Reading the interface between a minibinder and a DUF5131 protein

The surface our binder covers is an exposed edge of a beta strand, with a cluster of tryptophans beside it and helices on either flank. It belongs to a DUF5131 family protein from Helicobacter trogontum, and the sequence shown may be just one domain. Every structure and binding outcome here comes from computation rather than experiment.

Target: MFNEIPTNVWLGTTIESHRVKDRIELIRDLKANVKWLSCEPLISDLGELDLSGIDWIVAGGESGARARPMQKEWVLKIKKQCKEQNVAFFFKQWGAYGEDGIKRSKKENSAKLDGEIYQEYPQKIHAFILGKLKSRYLNE

Starting binder, 67 residues: MSRRDDALAVVLERASPRTAREVRRLARELGLRRRPNWLAEVIRLAAEIAERYGEPPLLVKIAPPPR

A model of the two together, with the target as the first chain:
């Protein structure tokens, strides 16, 4: 049976749309150092979220020729709830469709939300580990 | 009335190729996917390999479990 999740594992699940919001319950009550939600790609408004037991949310738009646009209001609603519920919020990228809805390379569309970068990590991590994560996931 | 439509998977988000390959190889050799607690055993195996290779914390995602 599942006793403990190793401390070097951050346990998450993918919540791409409102249809799969109940996936949070797969991990909410598990004992893990960090529990997180991957809203990548974010393809619908997730509405109201109960983030109890969750430490981190990563949100990002879809890339590639068949990408679906991500609406800014969906992202802002998640960001607001993260702030209200004390959850680290990480906006990864717009993807193929920018903040203005224009299709460009994901690099050109950037990761700026209202001109700013919001890329927080859970408060529980050591600075050394944070440096390794940034090099592994964001800029490489 | 089967609920087998819920695929269960463990995804090693951005693990190094070395770690991902070794986890797959050993999970297969040890028959972990045939065990009732396979999810926990695969996650523990992945954590041990990642630690051995000095990697940062492993980002693991799971799908809905079987019923």
């Amino acid at each position: 049976m599942f006793n403990e999740i190793p401390t070097n594992v951050w346990l998450g699940t993918t919540i791409e749309s409102h249809r799969v919001k109940d996936r949070i319950e797969l991990i909410r009550d598990l004992k893990a150092n960090v529990k997180w939600l991957s809203c990548e790609p974010l393809i619908s408004d997730l509405g109201e979220l109960d983030l109890s037991g969750i430490d981190w949310i990563v949100a990002g738009g879809e890339s590639g020729a068949r990408a679906r646009p991500m609406q800014k209001e969906w992202v802002l609603k998640i960001k607001k709830q993260c702030k209200e519920q004390n959850v680290a919020f990480f906006f990864k990228q717009w993807g193929a469709y920018g903040e203005d809805g224009i299709k460009r390379s994901k690099k050109e569309n950037s990761a700026k939300l209202d001109g700013e970068i919001y890329q927080e990590y859970p408060q529980k991590i050591h600075a050394f580990i944070l440096g390794k994560l940034k090099s592994r996931y964001l800029n490489e | 009335m089967s609920r087998r439509d819920d695929a269960l998977a463990v995804v090693l988000e951005r693990a190094s190729p070395r770690t991902a390959r070794e986890v797959r190889r050993l999970a297969r050799e040890l028959g972990l996917r045939r065990r009732p607690n396979w999810l926990a055993e695969v996650i523990r195996l992945a954590a041990e390999i990642a630690e051995r290779y000095g990697e940062p914390p492993l980002l693991v995602k799971i799908a809905p479990p079987p019923r």

The binder's second strand lies along that edge, with Leu58, Val60 and Ile62 forming backbone hydrogen bonds to target Asn8, Trp10 and Gly12. Its second helix rests near the target's N-terminus. Each round mutates the best design so far, which we call the parent sequence.

Round 1 tests A40L, which per the model probably raises affinity by a large margin. In the binder's second helix, Ala40 packs on target Phe2, whereas Leu40 only grazes target Ile5. Binder Arg44 also settles onto target Pro6. The leucine may help seat the helix, although its own contacts do not explain the gain. A40L enters the parent sequence.

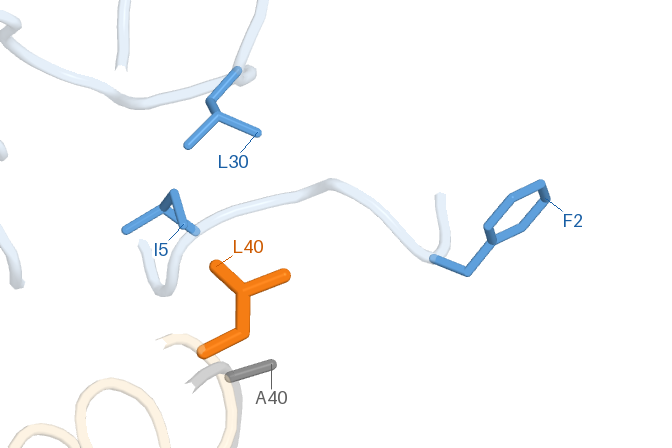
A40L with target Phe2, Ile5 and Leu30; in close-ups the old side chain is gray, the new one orange and target residues blue. Each close-up shows one of several predicted models, with close polar atoms joined by dashes; the discussion ignores those that don't recur across predictions.

In round 2, L59P+P65R ranks far below the parent in predicted binding and is dropped. Binder Leu59 packs against target Trp10, Trp36, Trp56 and Tyr137, while proline keeps only Trp36. Proline also fits poorly in strands, making it the likelier culprit, since neither residue at loop position 65 holds a steady contact.

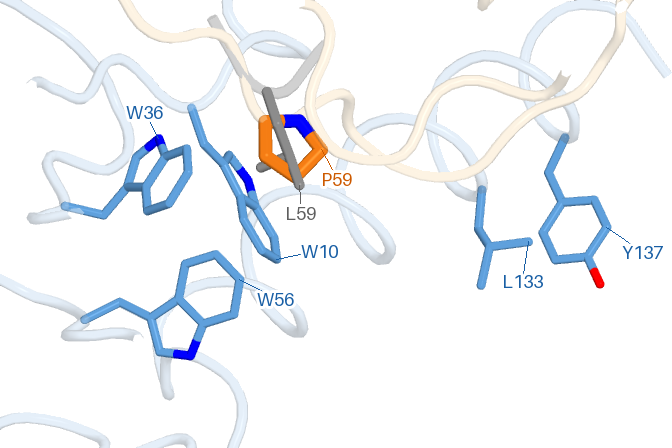
L59P with target Trp10, Trp36, Trp56, Leu133 and Tyr137.

Round 3 brings V11T, which appears in the model to compromise binding severely, so the parent stays. Neither side chain at this position in the binder's first strand touches the target steadily, yet the pose changes. Perhaps the polar hydroxyl disturbs the binder's own packing.

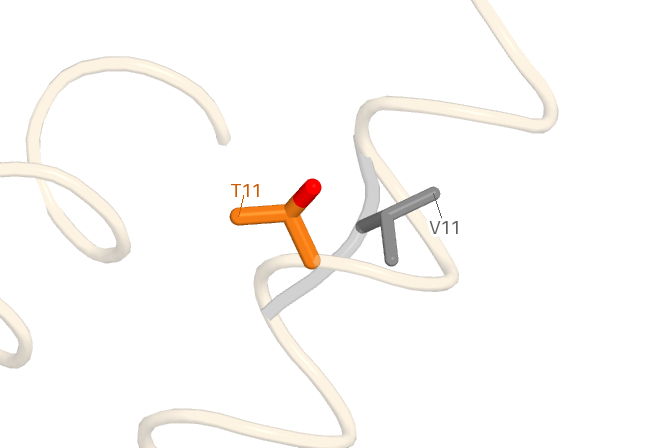
V11T, with the old binder laid onto the new pose and no target residue close enough to draw.

In round 4, N37G is predicted to weaken binding and is set aside. This binder loop position has no steady target contact before or after, so contacts offer no explanation. Glycine may simply loosen the loop.

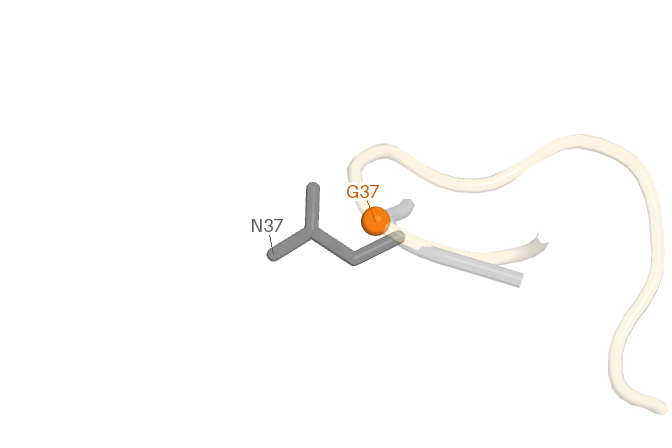
N37G, with no target residue close enough to draw.

If we make E51R+A63E in round 5, the variant is expected to bind about as well as the parent. Binder Glu51, in the second helix, and Ala63, in the pairing strand, merely brush the target. Arg51 now hydrogen bonds to target Asn8, and Glu63 to the side chain and backbone of target Thr14. Such bonds may only repay the cost of displacing water. We keep the parent.

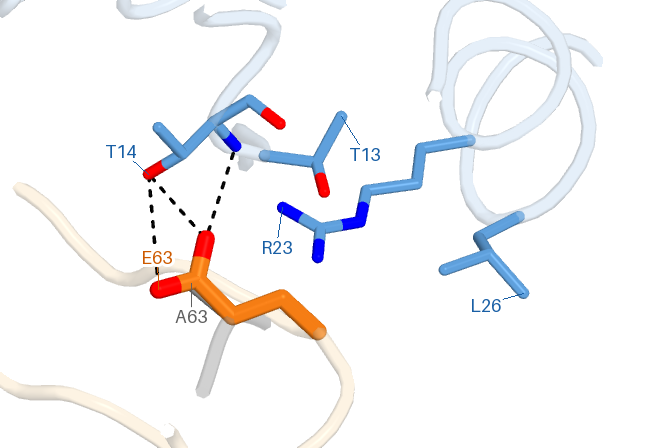
A63E with target Thr13, Thr14, Arg23 and Leu26.

As for R3W+R44F+P64Y in round 6, the model has it binding more tightly. Binder Arg3 has no steady contact, but Trp3 packs on target Ile5, Leu26 and Leu30, a greasy patch suited to a large ring. Binder Tyr64 keeps proline's contact with target Arg23 and adds Leu26, while Phe44 packs on target Pro6 as arginine does. Binder Lys61 loses its hydrogen bond to target Thr14. Added nonpolar burial plausibly explains the gain, though no mutation is isolated. All three join the parent.

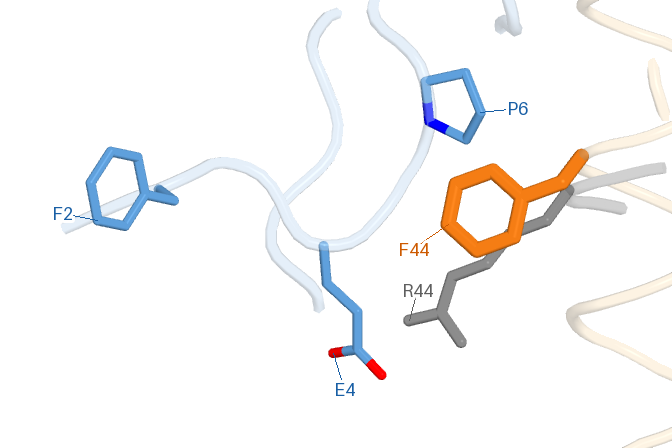
R44F with target Phe2, Glu4 and Pro6.

Round 7 tests A47V, which per the model probably lowers affinity. Binder Ala47 packs on target Pro6 and makes a backbone hydrogen bond with target Asn8. Valine packs on both but loses the bond, suggesting that its branched side chain crowds a close approach of the helix. Alanine stays.

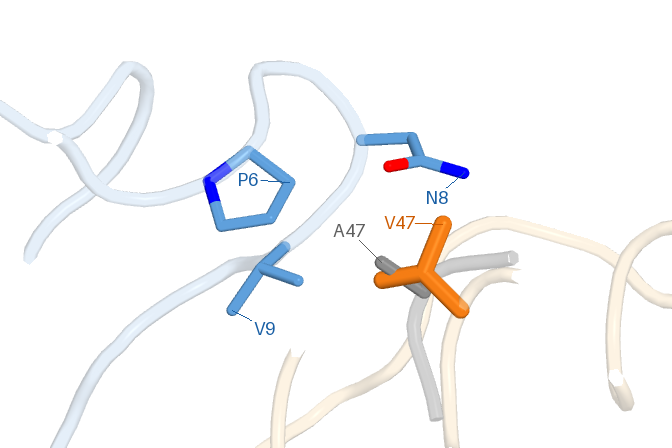
A47V with target Pro6, Asn8 and Val9.

In round 8, M1L+L59I ranks below the parent in predicted binding and is not kept. Binder Met1 brushes target Leu26, and Leu1 packs on target Leu30, while binder Trp3 loses target Ile5. Binder Ile59 retains the target tryptophans but gives up Tyr137. Leucine's shape may fit this aromatic cluster better, though either mutation could be responsible.

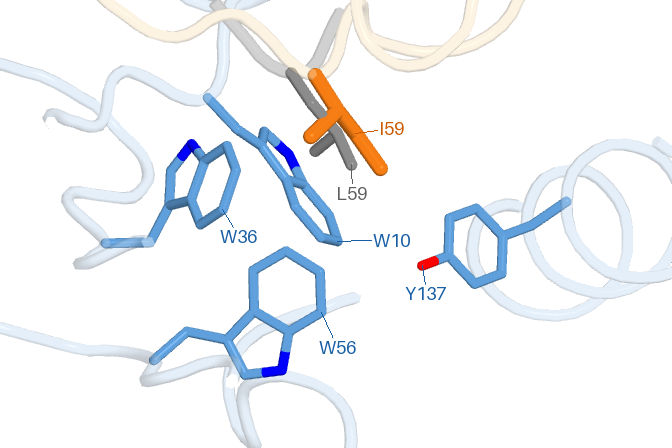
L59I with target Trp10, Trp36, Trp56 and Tyr137.

Round 9 brings I43Y+E51I+R67Q, which appears in the model to harm binding greatly and is discarded. No reliable pose emerges, so we can read only the old contacts. Binder Ile43 packs on target Val9, where tyrosine may be too bulky, and Glu51 just grazes target Asn8. Binder Arg67 engages target Arg19 and Val20 and forms a salt bridge with Asp22, which neutral glutamine cannot reproduce.

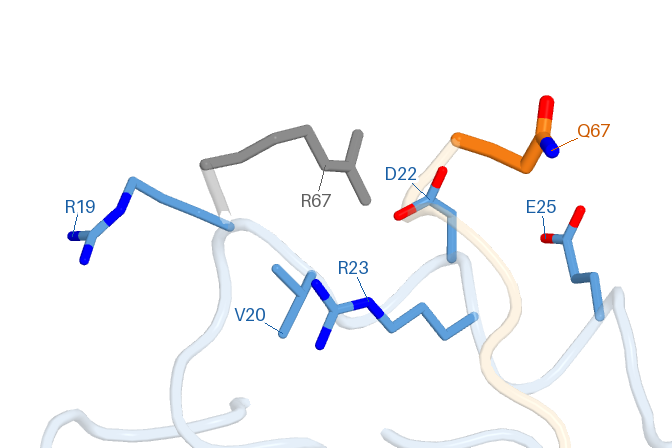
R67Q, with the variant laid onto the earlier design's pose, beside target Arg19, Val20, Asp22, Arg23 and Glu25.

In round 10, A63D+Y64P is predicted to weaken binding sharply, leaving the parent in place. Unlike alanine, binder Asp63 hydrogen bonds to target Thr13 and Thr14, and Pro64 still packs on target Arg23 and Leu26. However, binder Trp3 loses its whole hydrophobic patch. The new polar bonds seem poor compensation.

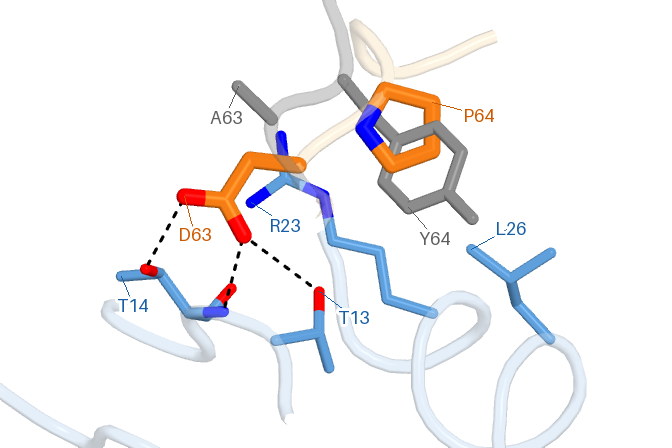
A63D+Y64P with target Thr13, Thr14, Arg23 and Leu26.

If we make I62A in round 11, the parent is expected to remain by far the better binder, and we keep it. Binder Ala62 preserves the backbone pairing with target Gly12 but loses isoleucine's packing on target Leu11 and backbone bond to Thr13. This lone mutation suggests that the strand needs side-chain bulk as well as pairing.

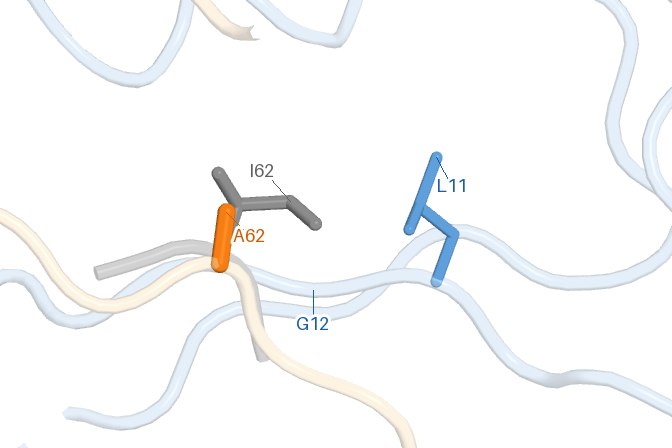
I62A with target Leu11 and Gly12.

As for M1F+A15D in round 12, the model has it binding much more loosely, and it is dropped. Binder Asp15 packs on target Arg136 and makes a backbone hydrogen bond with it, where alanine only grazes it. Binder Phe1 takes up target Ile5 and Leu30, while Trp3 loses both, along with Leu26. The rings may be competing for one patch.

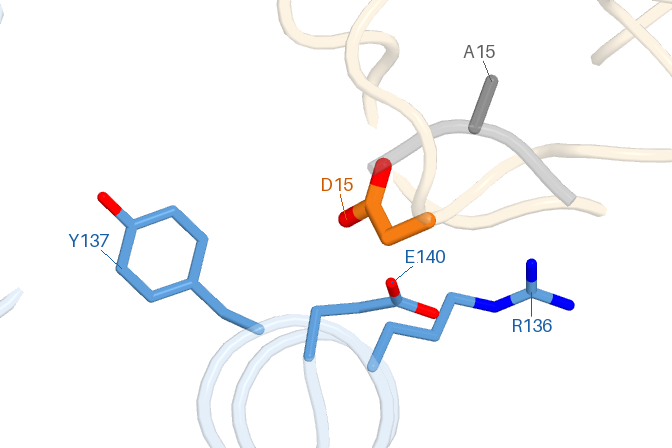
A15D with target Arg136, Tyr137 and Glu140.

Round 13 tests L58M+V60A+Y64L, which per the model probably lowers affinity greatly, so the parent stands. The complex cannot be placed with confidence. In the parent, binder Leu58 and Val60 pair with the target strand, Val60 packs on target Val9, and Tyr64 covers target Arg23 and Leu26. Alanine is smaller than valine and favors strands less, but we cannot apportion blame.

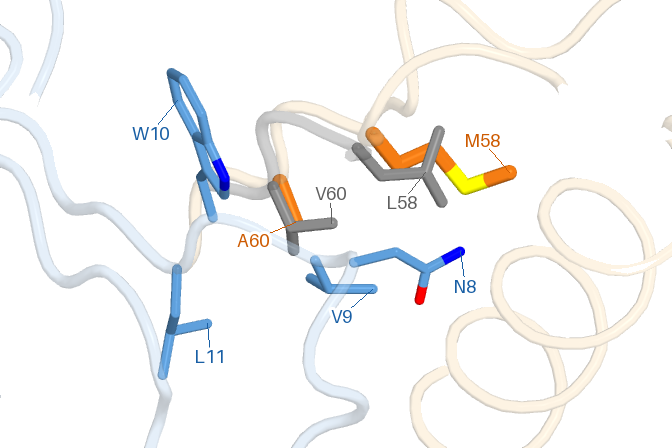
L58M+V60A with target Asn8, Val9, Trp10 and Leu11.

In round 14, F44R+P56T ranks above the parent in predicted binding. Restored to the binder's helix, Arg44 packs on target Pro6 just as phenylalanine does, so a ring seems unnecessary there. Binder Pro56 packs on target Lys132 and Leu133, whereas Thr56 only skims target Asn8, Ile129 and Arg136. Farther along, binder Tyr64 gains packing on target Thr13 and a backbone bond with Arg23. A more pliable loop may let the strand settle, but that is conjecture. Both mutations are carried forward.

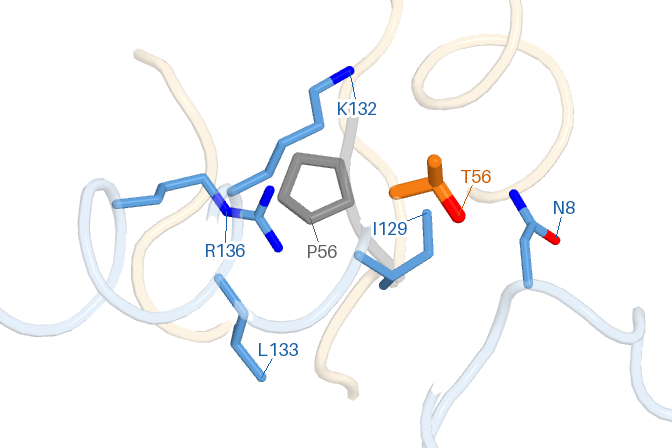
P56T with target Asn8, Ile129, Lys132, Leu133 and Arg136.

Round 15 brings R14D+P57K+P65I, which appears in the model to damage binding badly and is rejected. Binder Arg14 packs on target Tyr137 and forms a salt bridge with Glu140, while aspartate reverses the charge and only brushes target Trp36. Binder Pro57 contacts target Trp10, Ile129, Leu133 and Arg136, of which lysine keeps only Trp10. Binder Ile65 loses proline's backbone bond with target Arg23. Any of these loop changes could contribute.

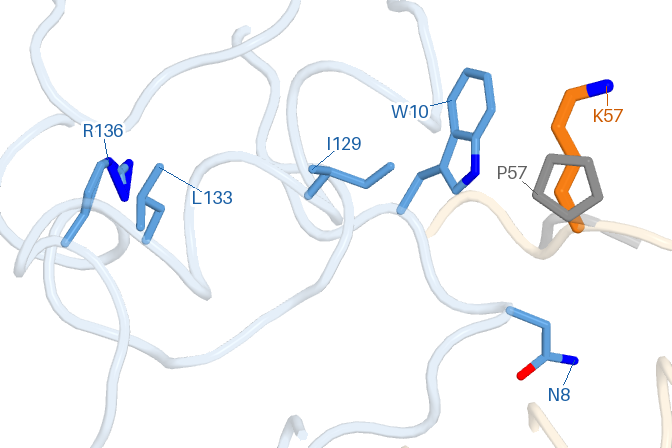
P57K with target Asn8, Trp10, Ile129, Leu133 and Arg136.

In round 16, S2N+Y64R+R67Y is predicted to weaken binding and is not adopted. Binder Asn2 loses serine's faint touch on target Leu26. Binder Arg64 merely skims target Arg23 and Leu26, where tyrosine packs, perhaps because like charges repel. Binder Tyr67 holds no steady contact, forfeiting the salt bridge to target Asp22.

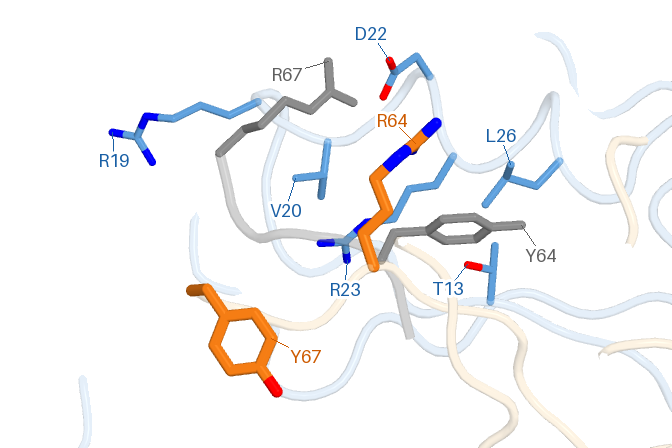
Y64R+R67Y with target Thr13, Arg19, Val20, Asp22, Arg23 and Leu26.

The best design overall comes from round 14 and differs from the start by R3W+A40L+P56T+P64Y. It is predicted to bind far better than the starting binder, with a confidently modelled interface.

Final binder: MSWRDDALAVVLERASPRTAREVRRLARELGLRRRPNWLLEVIRLAAEIAERYGETPLLVKIAYPPR

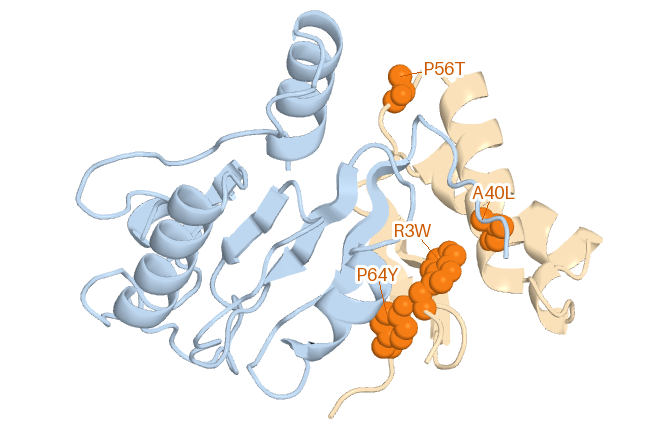
The final complex, with the target pale blue, the binder pale orange and side chains that differ from the start as orange spheres.

For this target, the predictions favor a binder strand paired through positions 58, 60 and 62 and backed by well-fitted hydrophobic side chains: Leu59 in the target's aromatic cluster, Val60 on target Val9 and Ile62 on target Leu11. The binder's helix does best with Leu40, Ile43 and a small Ala47. Around this core, the favored designs have Trp3 on the target's Ile5, Leu26 and Leu30 patch, Tyr64 against target Arg23 and Leu26, Pro57 beside target Trp10, and arginines at 14 and 67 facing target Glu140 and Asp22. Several of these preferences rest on grouped mutations and remain tentative.

The predictions argue against shrinking the strand's hydrophobic side chains, putting proline at 59, crowding position 47 or displacing Trp3. Extra hydrogen bonds from position 63 bring no evident reward, and binder Val11 and Asn37 are best preserved even though neither holds a steady contact with the target.